# Substitutions in a minibinder against a Holdemania Gp49 family protein

The target was a Gp49 family protein from Holdemania: MKYIHIEIVEAEPTIANHSTEKIKEGEEGMLVTCKSGYKHFVPKKVFDRRYLPIIPNPKLTKSDVSVSQDMVDRFISDVDPTTLRGKTTLVRCRLVNSFEINETSTCVDKGNYDQSIGCSVCMERIGNKIWDYLGFLLATAVHGFERPMMSPEVSEIEE

The starting minibinder: MSILEKAVEEMKKLGFTESQIELAVRVAKKALRKGNPEAAMEALKWFMLYFTKILRREKEERRR

Folding the sequences together gives this model.
């Protein structure tokens, strides 16, 4: 049976102080502290590849956990534009988790078509979707799940 | 100065973040590796349009 769990961790730069089969003493990395308080070392290159920084929105000065444009920008791994029939821009966007977002923008008049404008429009829509996805992800990581539990009801007591 | 270096300098002057510049350069470099410099130029052009709109929205507190 498979389950899903997502959490935010704390991490600080550190140097490995002991050698293992996968880690060498003196190696740069991060000391990762899980929500439980468990601590472990992650090599720097692995950490930079597998962890995303939570970069607060500068307009929200009272929270360290919020979605920012920098986080949205970092979530994009590739962008692949194509022109269709001389007037439609298709943008295929791949995210760092391998998810894909595809958007189109069609010019009314071929004489006014400009792929750069079409791409910019598509990217705005993609960025808005990523913003929403990251909001959902952060909410999950901060709050976890609290599924409703059925309480004993007074009506269940029929004696 | 290469086309990428000139574009990076312009993006810095426009106030783009490091992540924005890195993404634009990554996509443009991919096109250059495929031997398509025209596609690389187009990528830089539309990233500049897109990120300029983003930066304007974040800076503007227009009353309407």
């Amino acid at each position: 049976m498979k389950y899903i769990h997502i959490e935010i961790v704390e991490a600080e730069p550190t140097i490995a102080n002991h050698s293992t089969e996968k880690i060498k003493e003196g190696e740069e990395g991060m000391l990762v502290t899980c929500k439980s308080g468990y601590k472990h070392f992650v090599p720097k290159k692995v950490f930079d590849r597998r962890y995303l920084p939570i970069i607060p929105n500068p307009k929200l000065t009272k929270s360290d956990v919020s979605v920012s444009q920098d986080m949205v920008d970092r979530f994009i791994s590739d962008v692949d534009p194509t022109t269709l029939r001389g007037k439609t821009t298709l943008v295929r966007c791949r995210l760092v988790n391998s998810f894909e977002i595809n958007e189109t923008s069609t010019c009314v008049d071929k004489g006014n078509y400009d792929q750069s404008i079409g791409c910019s429009v598509c990217m705005e829509r993609i960025g808005n979707k990523i913003w929403d996805y990251l909001g959902f992800l952060l909410a999950t990581a901060v709050h976890g799940f609290e599924r409703p539990m059925m309480s004993p009801e007074v009506s269940e007591i029929e004696e | 100065m290469s086309i990428l270096e000139k574009a990076v300098e312009e993006m810095k002057k426009l106030g783009f973040t490091e992540s924005q510049i890195e993404l634009a350069v990554r996509v443009a470099k991919k096109a250059l590796r495929k031997g398509n410099p025209e596609a690389a130029m187009e990528a830089l052009k539309w990233f500049m349009l897109y990120f300029t709109k983003i930066l304007r929205r974040e800076k503007e507190e227009r009353r309407r």

Every structure and outcome here came from computational prediction of the interface, not from measurement.

## S19->T/R26->E/F47->R/L49->K

Honestly, this mutant looked like a big step backward from the starting design in the prediction. It could not be placed reliably, so only the old contacts offered clues. Binder S19 had hydrogen-bonded to target D70 and R74, and R26 to the backbone of target I76 and S77. F47 and L49 had rested against target V79 and S116/I117, where charged replacements may have fitted poorly.

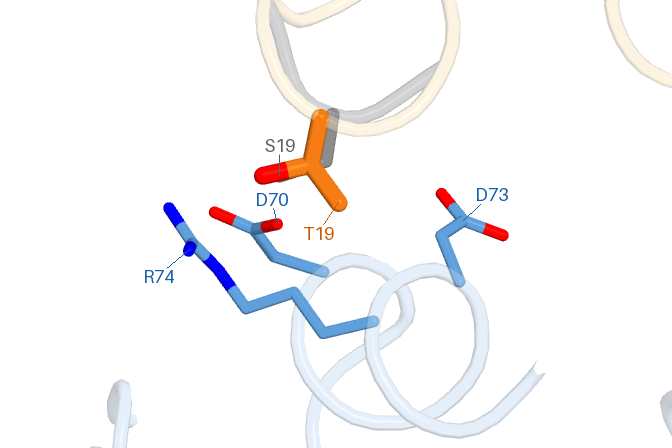
S19->T laid onto the starting pose near target D70, D73 and R74, with the old side chain gray, the new one orange and target residues blue. Here and below, any dashes link polar atoms that lie close in one sampled model; the text counts only contacts that most of the models share.

## L23->M/K30->Q/F47->Y/L49->V

The predicted consequence for complex formation was a large loss, with no trustworthy pose. Neutral glutamine could not keep binder K30's salt bridge to target D78. Reshaping L23 and F47 may also have spoiled their hydrophobic fit against target I76 and V79.

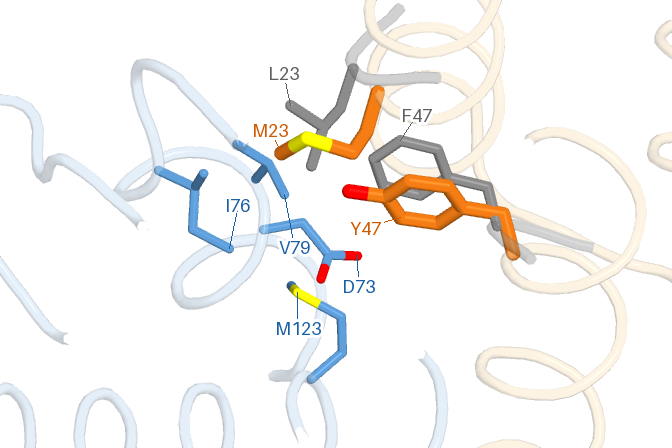
L23->M/F47->Y beside target D73, I76, V79 and M123.

## S19->T/A31->Y/K34->A/W46->I

Here the substitutions raised predicted binding, and this mutant became the current lead. Binder Y31 reached target D80 with a hydrogen bond that alanine's side chain could not offer. T19 kept the bond to target D70 and leaned on D73 and R74, while binder position 34 stayed off the interface.

The smaller I46 retained only target P81 and C119 from tryptophan's broad footprint, and binder Y50 lost its bond to the backbone of target M123. The new contacts may have outweighed those losses, but no substitution was tested alone.

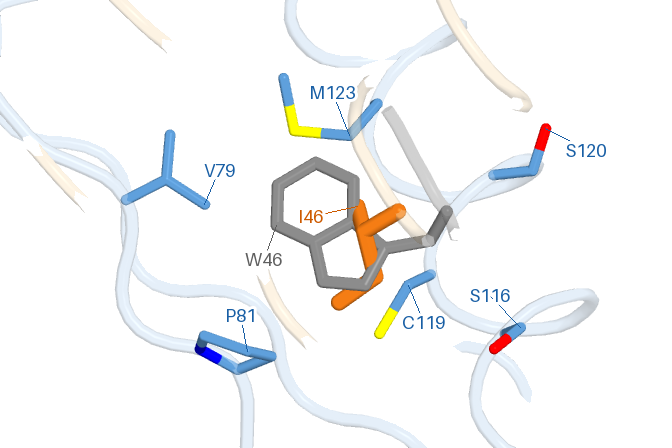
W46->I among target V79, P81, S116, C119 and M123.

## L23->F/V27->H/K30->Y/K45->N

Modelled binding deteriorated sharply versus the current lead, and no dependable complex emerged. Binder K30 had held both the side chain of target D78 and the backbone of V79, while K45 had bonded to target S116. Removing both lysines and crowding rings against the target's strand plausibly disrupted the fit.

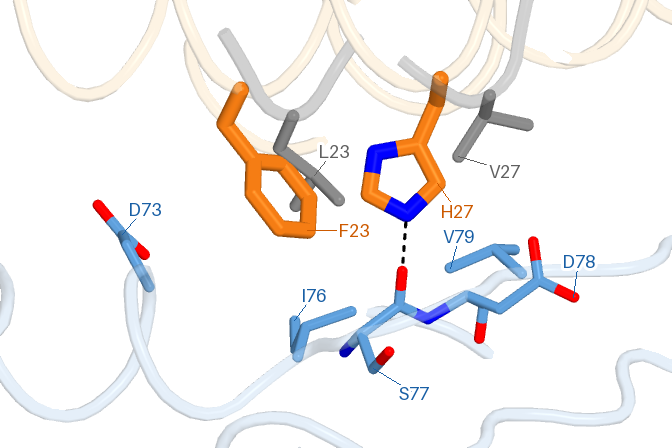
V27->H/L23->F alongside target I76, S77, D78 and V79.

## T17->S/Y31->L/E38->A/L49->E

With these installed, the design was predicted to be an inferior binder. L31 had no hydroxyl to bond with target D80, and E49 only grazed target S116, where leucine had packed. Binder K30 and E42 also lost hydrogen bonds to target V79 and S116. Binder positions 17 and 38 made no lasting contact, so the other two substitutions were likelier causes.

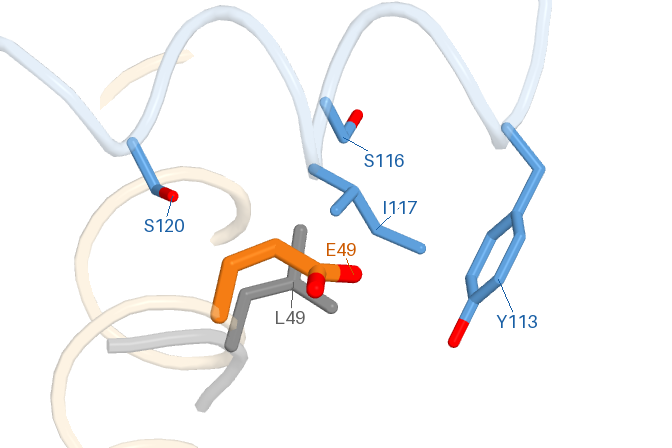
L49->E near target Y113, S116, I117 and S120.

## L23->H/V27->N/K45->Q/R57->K

This mutant looked like a major setback in the model, which found no convincing placement. Polar side chains replaced binder L23 and V27 beside hydrophobic target I76 and V79, probably a poor match. Binder K45's bond to target S116 and R57's salt bridge to target E124 were also at stake.

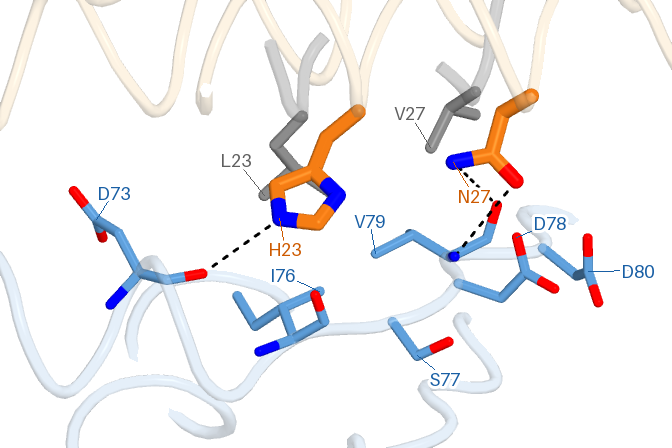
L23->H/V27->N with target D73, I76, D78 and V79.

## I3->V/P37->E/E38->A

These substitutions made essentially no difference to predicted complex formation, and the current lead stayed. None of the three binder positions engaged the target consistently before or after, which probably explained the tolerance.

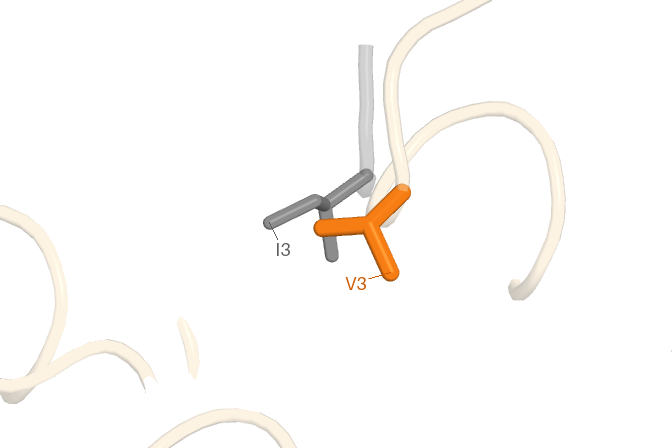
I3->V, with no target residue near enough to draw.

## E38->A/A43->M/I54->V

This set raised computed binding and was carried forward as the current lead. Binder M43 reached target V79 and P81, a nonpolar patch suited to a long, flexible side chain and untouched by the alanine. V54 still met target Q69, now joined by binder E58, while I46 gave up target P81. A38 made no contact. Methionine was the most plausible contributor, though it was never isolated.

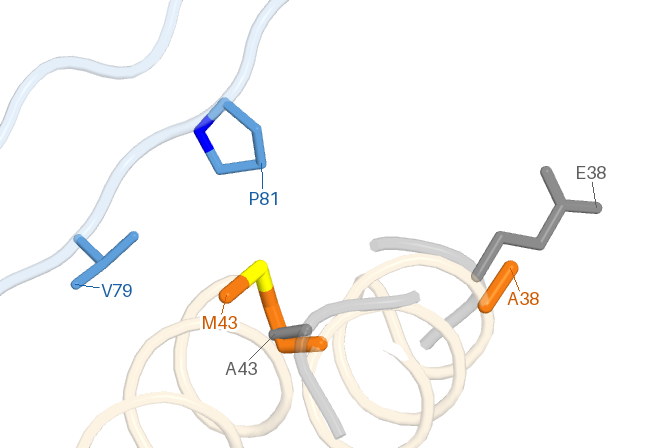
A43->M/E38->A with target V79 and P81.

## L23->I/F47->I/Y50->F/E58->K

Predicted binding fell far below the current lead's. The binder shifted: I23 spread along target I76 through V79, and binder R26 and K30 gained salt bridges to target D78 and D80. However, T19 lost target D70, D73 and R74, I47 only brushed target V79, and K58 left target Q69. The new contacts apparently could not make up for the original seating.

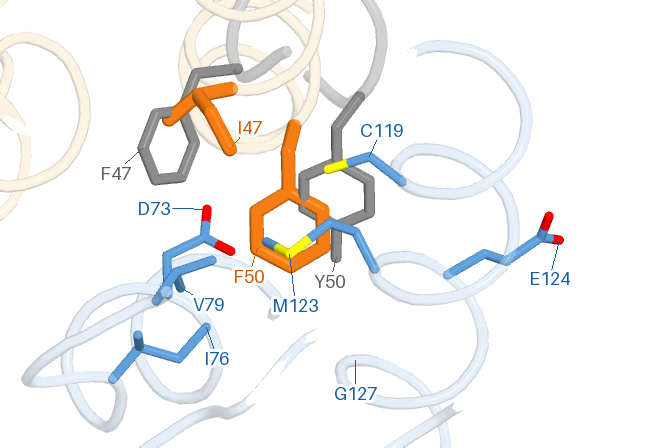
Y50->F/F47->I near target I76, V79, M123, E124 and G127.

## R26->A/I46->F/V54->F/E61->D

Carrying these, the design was expected to be a much poorer binder. Alanine removed binder R26's hydrogen bonds to the backbone of target I76 and S77. F46 added packing against target S120 and M123, and F54 kept target Q69, although binder E58 lost it. Extra aromatic surface seemingly did not replace the backbone bonds.

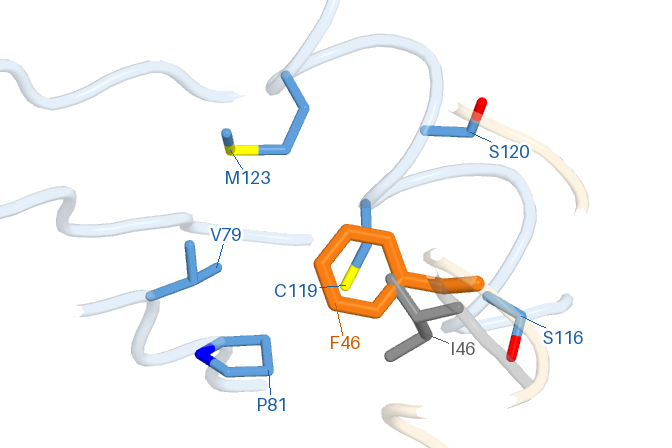
I46->F among target S116, C119, S120 and M123.

## R26->Y/E42->A/F51->K

Frankly, the prediction made this one look far worse, and its pose was unresolved. Binder R26's grip on the target backbone, E42's bond to target S116 and F51's packing on target D73 were all disturbed at once. Lysine might have paired with that aspartate, but nothing showed that it did.

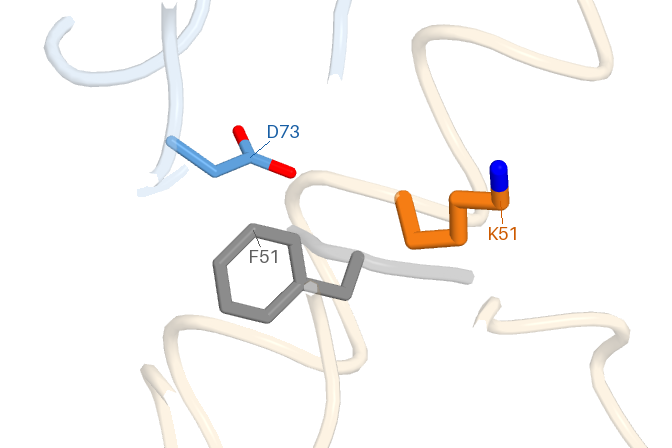
F51->K beside target D73.

## V27->L/V54->I/R62->A

Here predicted binding stayed about level, so the substitutions were not kept. Binder L27 packed against target D78 and V79, which valine had only skimmed, and K45 gained a salt bridge to target D114. Meanwhile, binder K30, M43 and E58 lost packing on target D78, V79 and Q69, respectively. Gains and losses appeared to cancel.

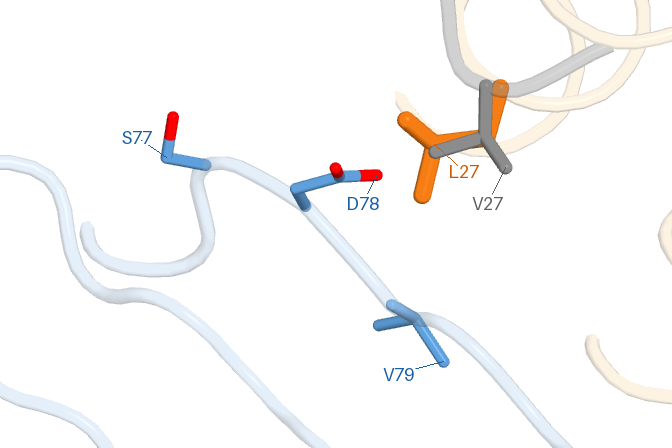
V27->L next to target S77, D78 and V79.

## R26->V/F47->Y/R57->H/E58->F

Computed binding dropped steeply versus the current lead, leaving no reliable geometry. Valine could not reproduce binder R26's hydrogen bonds, and Y47 added a hydroxyl to a ring that had rested on target V79. Either could have hurt, as could replacing binder E58 beside target Q69.

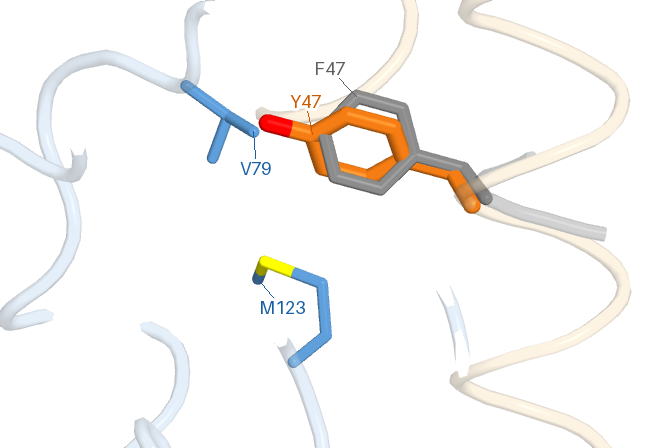
F47->Y near target V79 and M123.

## F51->Y/K53->R/E61->P

With these in place, the design was modelled as a roughly equivalent binder, and the current lead stood. Binder Y51 kept its packing on target D73 and added a hydrogen bond, while P61 met target W131. R53 still bonded to target S120 but lost the salt bridge to E124, perhaps offsetting those additions.

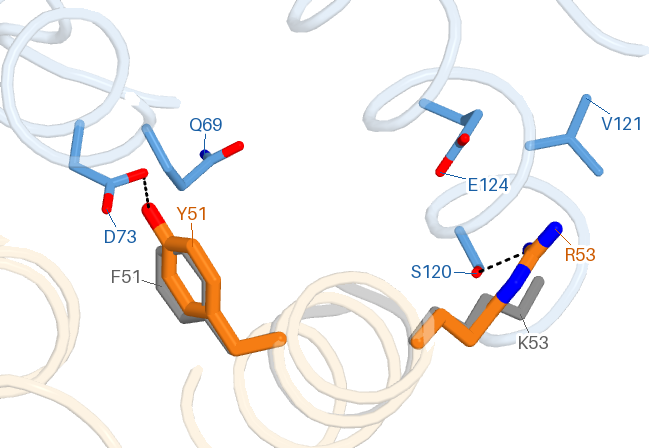
K53->R/F51->Y with target Q69, D73, S120 and E124.

## Y31->W/F47->L/F51->R

This mutant looked like a long step backward computationally, with no credible bound arrangement. Tryptophan lacked the hydroxyl that binder Y31 had offered target D80, and the rings lying against target V79 and D73 were both gone. Their separate costs could not be untangled.

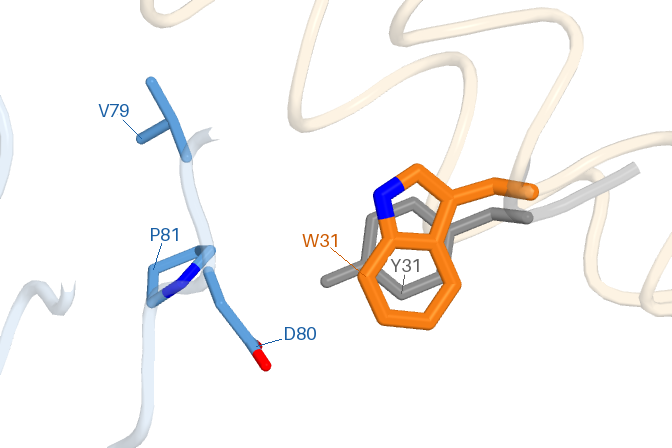
Y31->W beside target V79, D80 and P81.

## L23->S/R26->H/E42->N

The modelled effect on complex formation was a heavy loss. Binder S23 traded packing on target I76 for a bond to the backbone of D73, H26 scarcely reached target S77, and N42 no longer bonded to target S116. Binder K30 and Y31 also lost their bonds to target V79 and D80, suggesting that the helix had loosened along the strand.

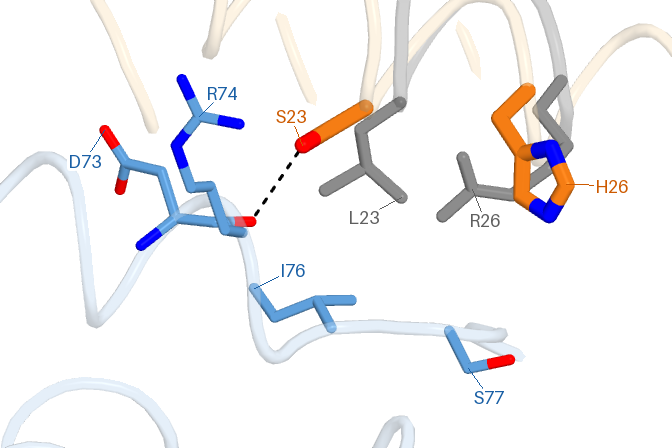
L23->S/R26->H near target D73, R74, I76 and S77.

## S19->T/A31->Y/K34->A/E38->A/A43->M/W46->I/I54->V

The best design combined S19->T/A31->Y/K34->A/W46->I with E38->A/A43->M/I54->V. Its interface was confidently modelled, and it was predicted to bind far better than the start.

Final sequence: MSILEKAVEEMKKLGFTETQIELAVRVAKKYLRAGNPAAAMEMLKIFMLYFTKVLRREKEERRR

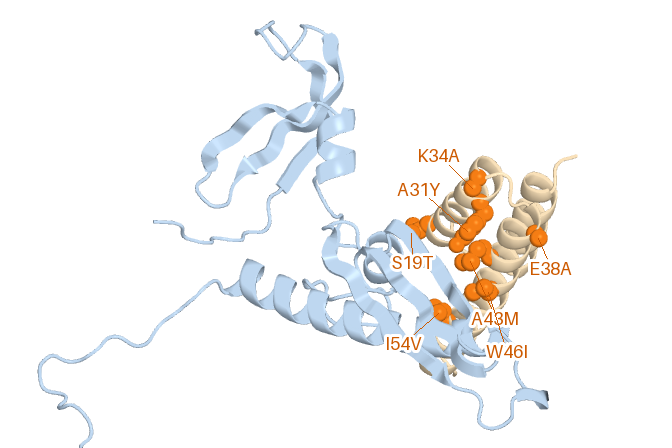
The whole final complex, with the target pale blue, the binder pale orange and side chains that differ from the start as orange spheres.

## What the predictions favored

Along target I76 to P81, the predictions favored hydrophobic packing flanked by long polar side chains. Binder L23, M43 and F47 supplied the packing. R26 bonded to the target backbone, positively charged K30 paired with target D78, and Y31 reached target D80.

On the target's helices, they favored small, polar T19 and the amide of Q20 against target D70 and D73, with binder F51 and V54 packing on target D73 and Q69. Aliphatic I46 and L49 and the hydrogen-bonding E42 covered the area around target S116, while aromatic Y50 and basic K53 met target M123 and E124.

The main thing to avoid was replacing binder L23, R26 or F47. Every mutant that did so, even conservatively, had far worse predicted binding, although each carried other substitutions too. Added bulk or extra salt bridges did not guarantee a predicted gain, and both improvements included extending an alanine toward the target while leaving those three residues intact.